# A helical minibinder against a Tessaracoccus VOC family protein

The starting design is a 94-residue minibinder that lays two helices against a VOC family protein from Tessaracoccus. Every structure here is predicted, and every binding outcome is inferred from those models rather than measured.

Target sequence: MRLTTTLWFATEAEQAAARYVEVFGGAAPQIHRGPDGSALVVEFTVLGCHFTAMNGARVAPSEAISFQVPCDTQEQIDTFSDALIGEAGEQQACGWLRDQFGISWQILPAELPTLMADPDWGPHVMKELLTMRRIELRRLLAAGHVE

Starting binder: SDDEALARGQAFLNRAQIALSMEARAVVRRELAEGTLDREALIDRYEDLAGEAVDLALEEFPASSPERRERNRRVYEAQMSEYAGFLRRWIERH

A model of the two together, with the target as the first chain:
Amino acid sequence: MRLTTTLWFATEAEQAAARYVEVFGGAAPQIHRGPDGSALVVEFTVLGCHFTAMNGARVAPSEAISFQVPCDTQEQIDTFSDALIGEAGEQQACGWLRDQFGISWQILPAELPTLMADPDWGPHVMKELLTMRRIELRRLLAAGHVE
Amino acid sequence: SDDEALARGQAFLNRAQIALSMEARAVVRRELAEGTLDREALIDRYEDLAGEAVDLALEEFPASSPERRERNRRVYEAQMSEYAGFLRRWIERH
């Protein structure tokens, strides 16, 4: 049994699906068109997760739902964040961002839970994190070794 | 505007709450497994961090006057106090 996430856009379903596959990799989205040629349903898979994108939404996405992406390197953090934000998105605090289509993401170091759990260094890591928008792995690692 | 500054500060605090919750889960999980959990120390730590988050919100999203800053501070403190109460109960139950 497999969960599929539906993303409901005003008009951007095809563009969003294409961007997410470009950013994270995967097969080209499957586009099911209506009689007028418009994208009715767009199916895609990124990061092992199944999605359906649809148009016609009269509500905006909210940050009550977000996708966490654990990254191994600063290069991944920067590349994914830049590509998702694009021209219209926004970098937010603590590794959060709202992408150019309004979807919320958390672009986080894969090491973050380990750094947070350390009893001697965790509070220092947390204080640094609270001051960041895009996460800087170097600063978190440096905070973890404070004398 | 002052309304935008307040709203942005509250959004910042929402994200801070999620970050604090992520850490609390990781710390409790590890310290329970090791038999080293000190619940009162952990609660004190997160109450302090909640206060620091309020200060950061005020600094990052400044109000237009001292009166508006104080009003925003009270709103932020109420938000984080509610969160700290939730986190305390969660830590006490684990």

Binder helix 1 supplies most of the interface. At one end, its Arg15 pairs with target Glu63 and hydrogen-bonds to target Gln92, while its Phe12 and Ile18 rest on target Ala93 and Trp96. Further along, it crosses target Met116 and Met126. Helix 2 covers the target helix running from Pro123 to Thr131, where binder Glu52 forms a salt bridge with target Lys127.

## Helix 1 and the hydrophobic surface from Trp96 to Leu130

Trial 1 combines F12M, A16F and M22L in helix 1, and ranks far lower than the starting design. Originally, Phe12 touches target Ala93, Ala16 grazes target Leu130, and Met22 lies against target Met116. The variant cannot be placed reliably on the target, so there are no new contacts to show which mutation is responsible. The starting design remains the parent sequence, the best so far and the basis for the next trial.

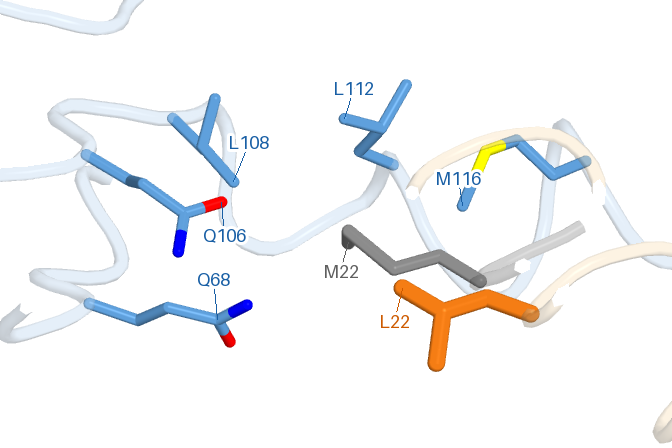
M22L near target Gln68, Gln106, Leu108, Leu112 and Met116, with the old side chain gray, the new one orange and target residues blue. Throughout, dashed lines are the polar contacts of just the one model drawn; the discussion ignores those that don't recur across predictions.

Trial 2 makes I18V in helix 1, and the predicted effect is positive. Valine keeps the contact with target Trp96 using one carbon fewer, while binder Arg15 loses target Ala93, and binder Ala19 and Leu20 lose target Met126. These contacts do not explain the gain. Val18 is carried forward.

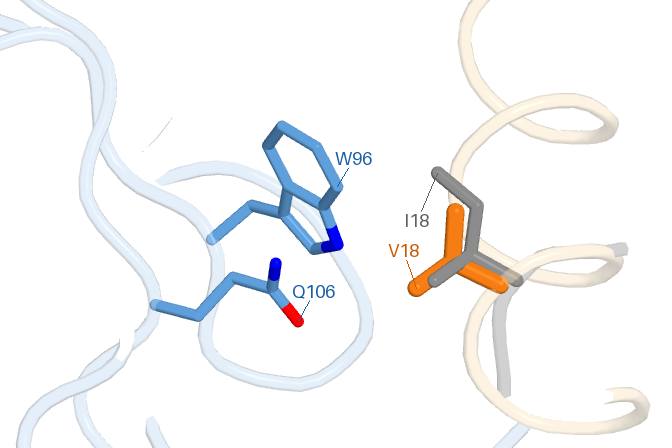
I18V beside target Trp96 and Gln106.

Trial 3, with E23D, A26L and L49F, gives a poorer predicted binder than the parent sequence. Asp23 still lies against target Met116 and Met126, Leu26 reaches target Met116 as well as Pro113, and Phe49 in helix 2 adds target Pro123. Binder Glu52, however, no longer nestles against target Lys127. The larger ring may disturb that neighbor, but the effects cannot be separated, and the set is dropped.

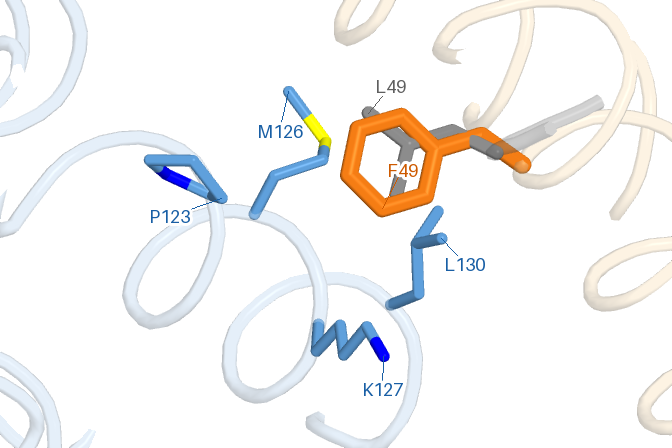
L49F among target Pro123, Met126, Lys127 and Leu130.

Trial 4 pairs N14R with A26L and is predicted to stabilize the complex. Where Asn14 only brushes target Glu63, the longer, positively charged arginine forms a salt bridge. Leu26 again extends from target Pro113 to Met116. The charge pair is a plausible source of the gain, although neither mutation is tested alone. Both enter the parent sequence.

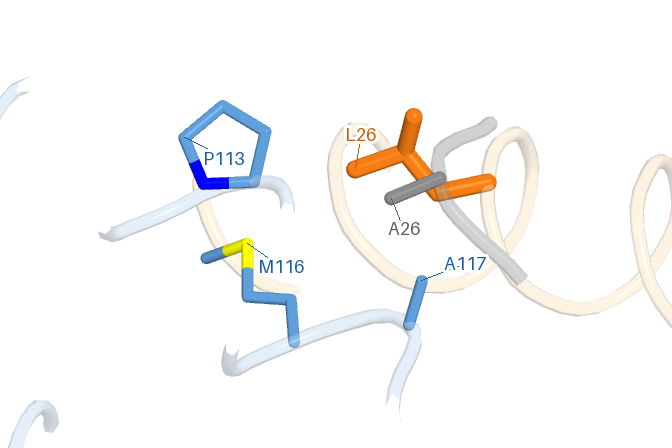
A26L beside target Pro113, Met116 and Ala117.

Trial 5 introduces E23Y in helix 1 and ranks higher. Glutamate holds a negative charge against the nonpolar side chains of target Met116 and Met126. Tyrosine keeps both contacts and also reaches target Gly122. Aromatic rings interact well with methionine, so the gain probably reflects a better chemical match. Tyr23 is kept.

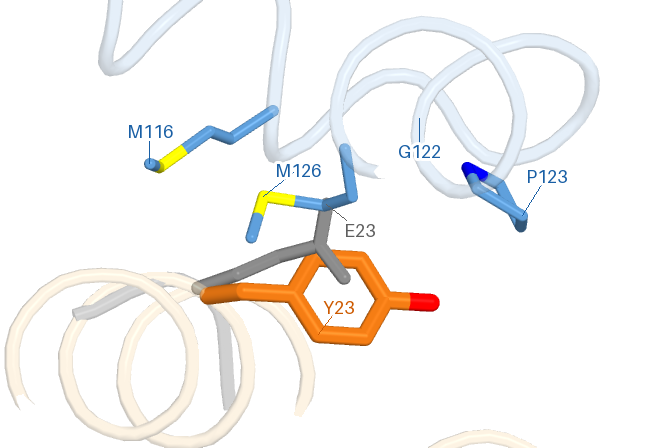
E23Y with target Met116, Gly122, Pro123 and Met126.

In trial 6, the mutation is A53I in helix 2, and the predicted effect is negative. Alanine has no lasting contact with the target. Isoleucine reaches target Leu130, but binder Leu20 loses its contact with target Met126. The branched side chain may crowd the existing packing, and Ala53 stays.

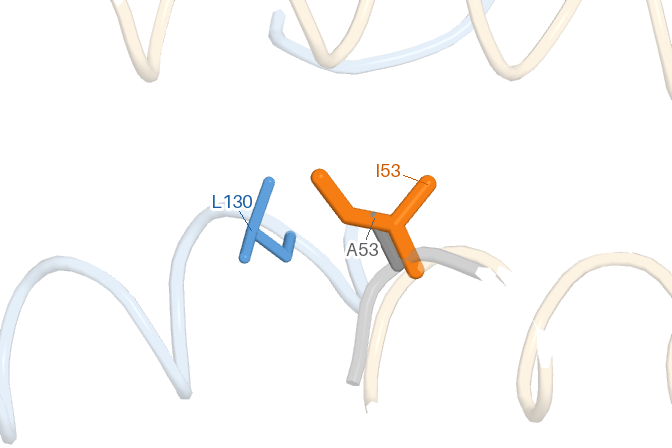
A53I next to target Leu130.

## The Glu63 and Ala93 edge and the methionine patch

Trial 7 tests R15K, which ranks about level with the parent sequence. Lysine preserves the salt bridge to target Glu63 and the contacts with target Ala93 and Trp96, but gives up the hydrogen bond to target Gln92. That bond seems dispensable, though a new salt bridge from binder Asp48 to target Lys127 could be compensating. Arg15 is retained.

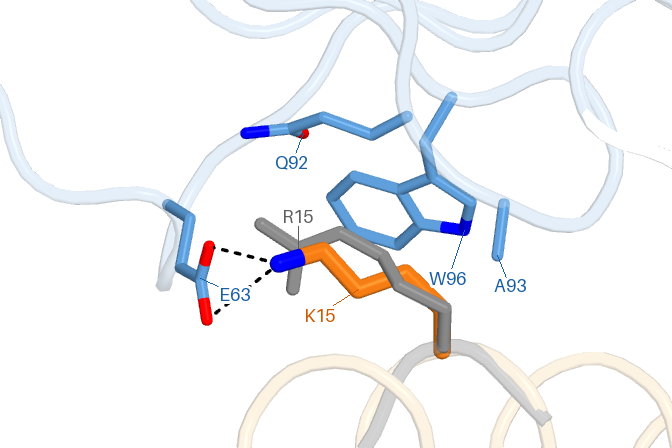
R15K with target Glu63, Gln92, Ala93 and Trp96.

Trial 8 applies Y23E, L26A and E70A, and is predicted to destabilize the complex strongly. Glu23 loses target Gly122 and returns a charge to the methionine patch. Ala26 touches target Ala117 in place of Pro113 and Met116, while position 70, in helix 3, has no steady target contact in either form. Given trial 5, losing the tyrosine probably contributes, though it may not explain the whole drop. The parent sequence stands.

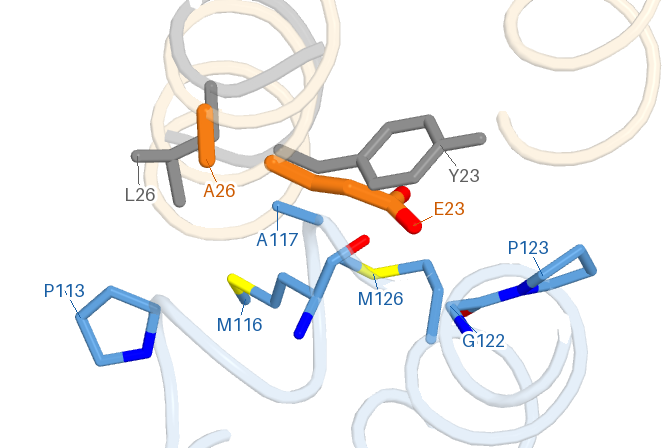
Y23E and L26A near target Pro113, Met116, Ala117, Gly122, Pro123 and Met126.

With F12I and L20I, trial 9 ranks lower. Ile12 only skims target Ala93, on which phenylalanine rests, and position 20 trades target Met126 for Leu130. Both positions stay hydrophobic, which suggests that shape matters at one or both: isoleucine branches close to the backbone and fills space differently. Neither mutation is kept.

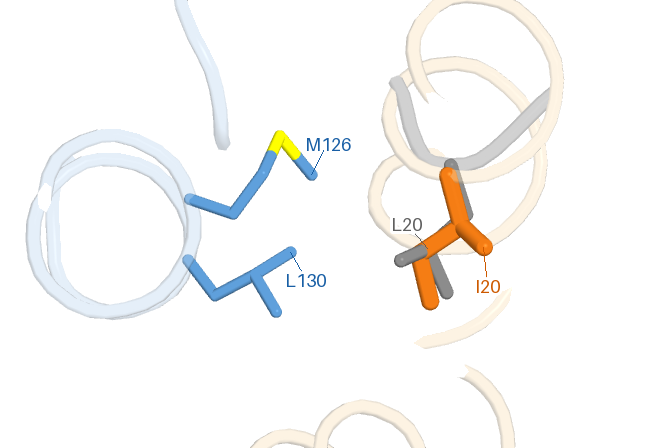
L20I with target Met126 and Leu130.

Trial 10 brings together F12S, R15I and Y23I, and the result is a far poorer predicted binder. It yields no dependable model of the complex, so the new contacts are unknown. The mutations remove the ring on target Ala93, the charge paired with target Glu63 and the ring on the target methionines. Weakening several sites at once is a likely cause, and the variant is discarded.

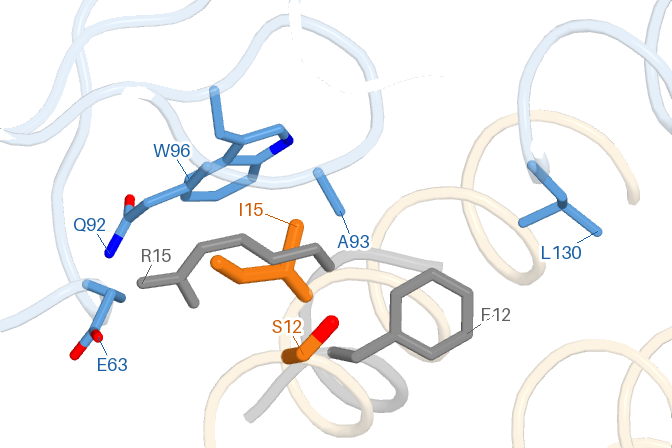
R15I and F12S near target Glu63, Gln92, Ala93, Trp96 and Leu130.

For R15W and M22R in trial 11, the predicted effect is strongly negative. Trp15 covers much the same target surface as arginine, but a hydrogen bond replaces the salt bridge to target Glu63. Arg22 stays against target Met116 and gains a hydrogen bond to target Gln106. Placing a charge in methionine's nonpolar site may cost more than that bond returns, although tryptophan's bulk could also matter. The parent sequence is unchanged.

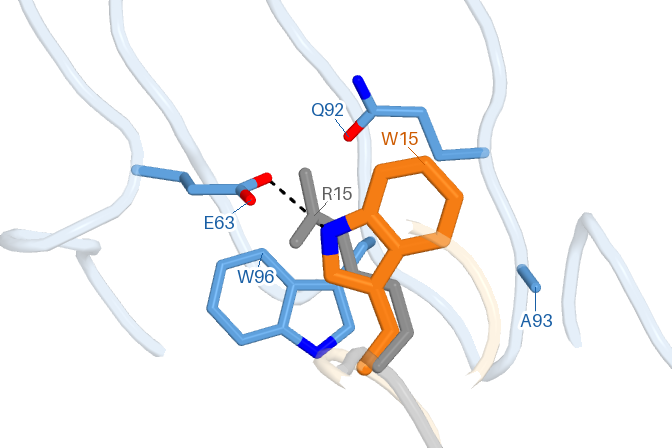
R15W among target Glu63, Gln92, Ala93 and Trp96.

Trial 12 combines Q10E, F12Y and L26A, giving a better predicted binder. Position 10 has no steady target contact before or after. Tyr12 stays on target Ala93, and its hydroxyl allows a hydrogen bond to the backbone of target Leu130. Ala26 keeps target Pro113 and releases Met116.

Elsewhere, binder Ala19 gains target Cys94, binder Met22 gains target Leu108, and binder Arg30 leans on target Ala117 instead of hydrogen-bonding to its backbone. Helix 1 may be settling differently, but no single mutation can take the credit. All three are carried forward.

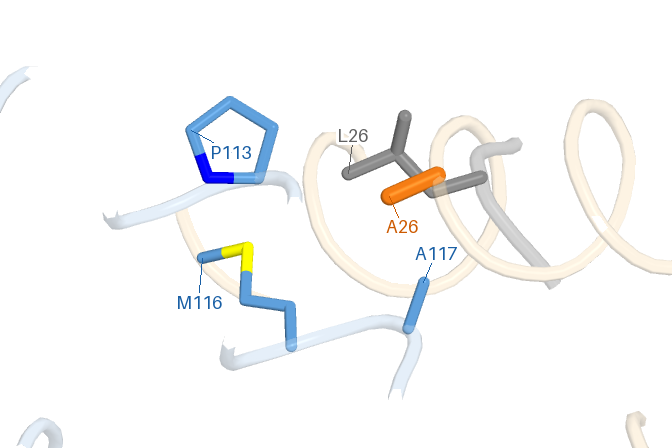
L26A beside target Pro113, Met116 and Ala117.

Trial 13 makes Y12F and I43L, with an essentially neutral predicted effect. Phe12 retains target Ala93 without the bond to target Leu130, and position 43 in helix 2 remains out of steady contact. This suggests that the hydroxyl is not the main source of the gain in trial 12. The parent sequence keeps Tyr12 and Ile43.

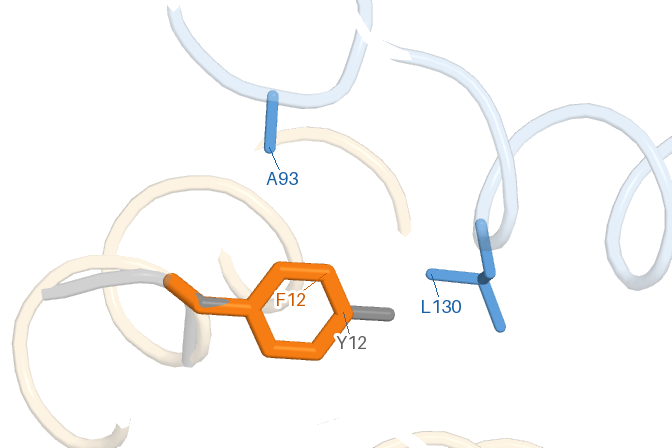
Y12F with target Ala93 and Leu130.

## The charged rim at Lys127, Glu63 and Glu90

Trial 14 reverses a charge on helix 2 with D48K and ranks about the same. Aspartate makes only glancing contact with target Lys127, and lysine makes none that persists. An exposed, flexible side chain can probably turn away from a like charge at little cost. Asp48 stays.

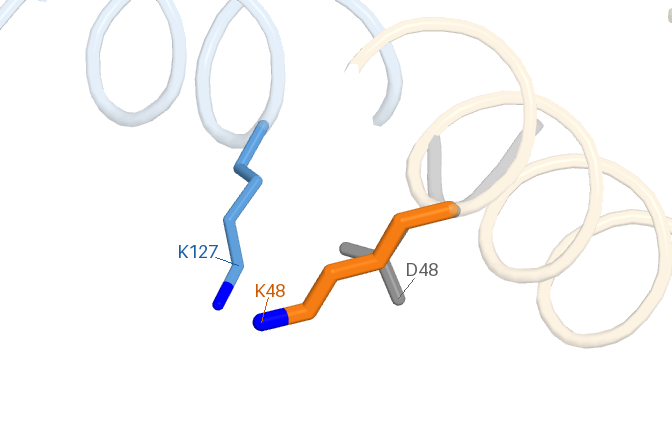
D48K near target Lys127.

R15F, in trial 15, gives a comparable predicted binder. Phenylalanine loses the salt bridge to target Glu63 and the hydrogen bond to target Gln92, yet lies against both residues as well as target Ala93 and Trp96. Covering this surface may matter more than charge, perhaps because binder Arg14 also pairs with target Glu63. This makes M22R the likelier problem in trial 11, without proving it. Arg15 remains.

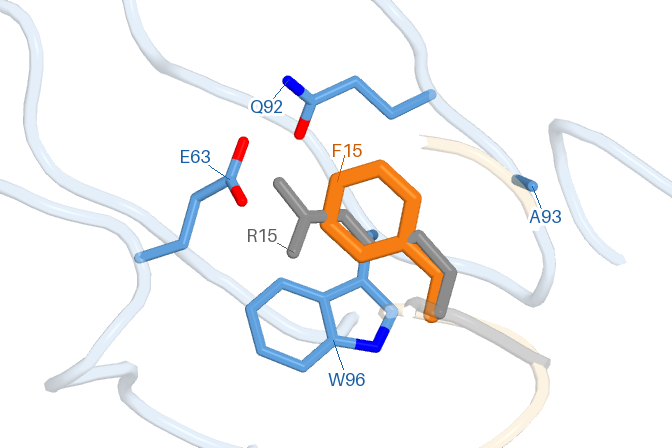
R15F with target Glu63, Gln92, Ala93 and Trp96.

Trial 16 places R8P early in helix 1, and the ranking hardly moves. Neither side chain holds a steady target contact here, although Arg8 pairs with target Glu90 in some earlier designs. Proline usually disrupts helices, but it may be tolerated because it precedes the main binding segment. The mutation is not adopted.

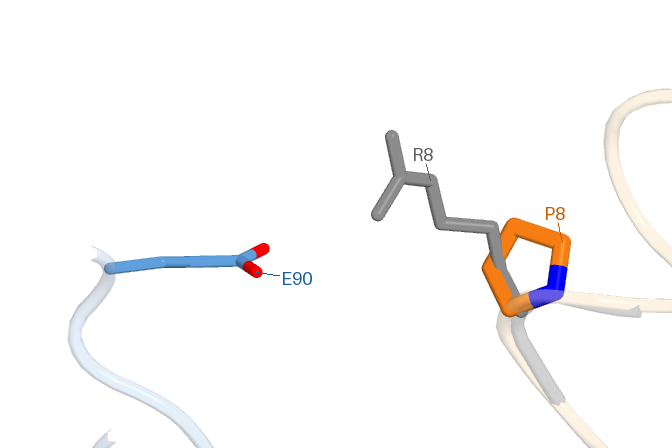
R8P near target Glu90.

## The whole interface

The best design is the one from trial 12. It carries Q10E, F12Y, N14R, I18V and E23Y, with position 26 back at alanine. It ranks far higher than the starting design, and its interface is predicted with confidence.

Final binder: SDDEALARGEAYLRRAQVALSMYARAVVRRELAEGTLDREALIDRYEDLAGEAVDLALEEFPASSPERRERNRRVYEAQMSEYAGFLRRWIERH

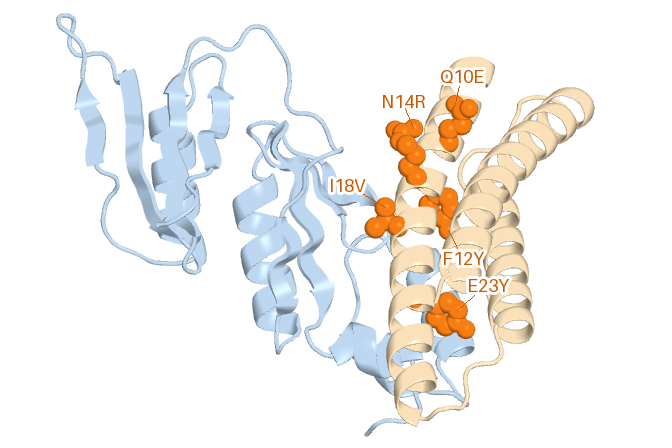
The final complex, with the target pale blue, the binder pale orange and side chains that differ from the start as orange spheres.

The predictions favor a hydrophobic face on helix 1 with charged partners at the edges. The clearest preferences, each tested alone, are valine at binder position 18 against target Trp96, and tyrosine rather than glutamate at 23 against target Met116 and Met126. Combined mutations give weaker support for an aromatic ring at 12, arginine at 14 facing target Glu63, leucine at 20 and methionine at 22. Position 15 accepts arginine, lysine or phenylalanine, all large enough to cover target Ala93 and Trp96, while the choice between alanine and leucine at 26 is unresolved.

On helix 2, the favored design keeps Leu49 and Leu56 around target Leu130, and Glu52 opposite target Lys127. The predictions argue against added bulk at binder position 53 and, less directly, against a charge at 22 or removing the rings at 12 and 23 along with the long side chain at 15.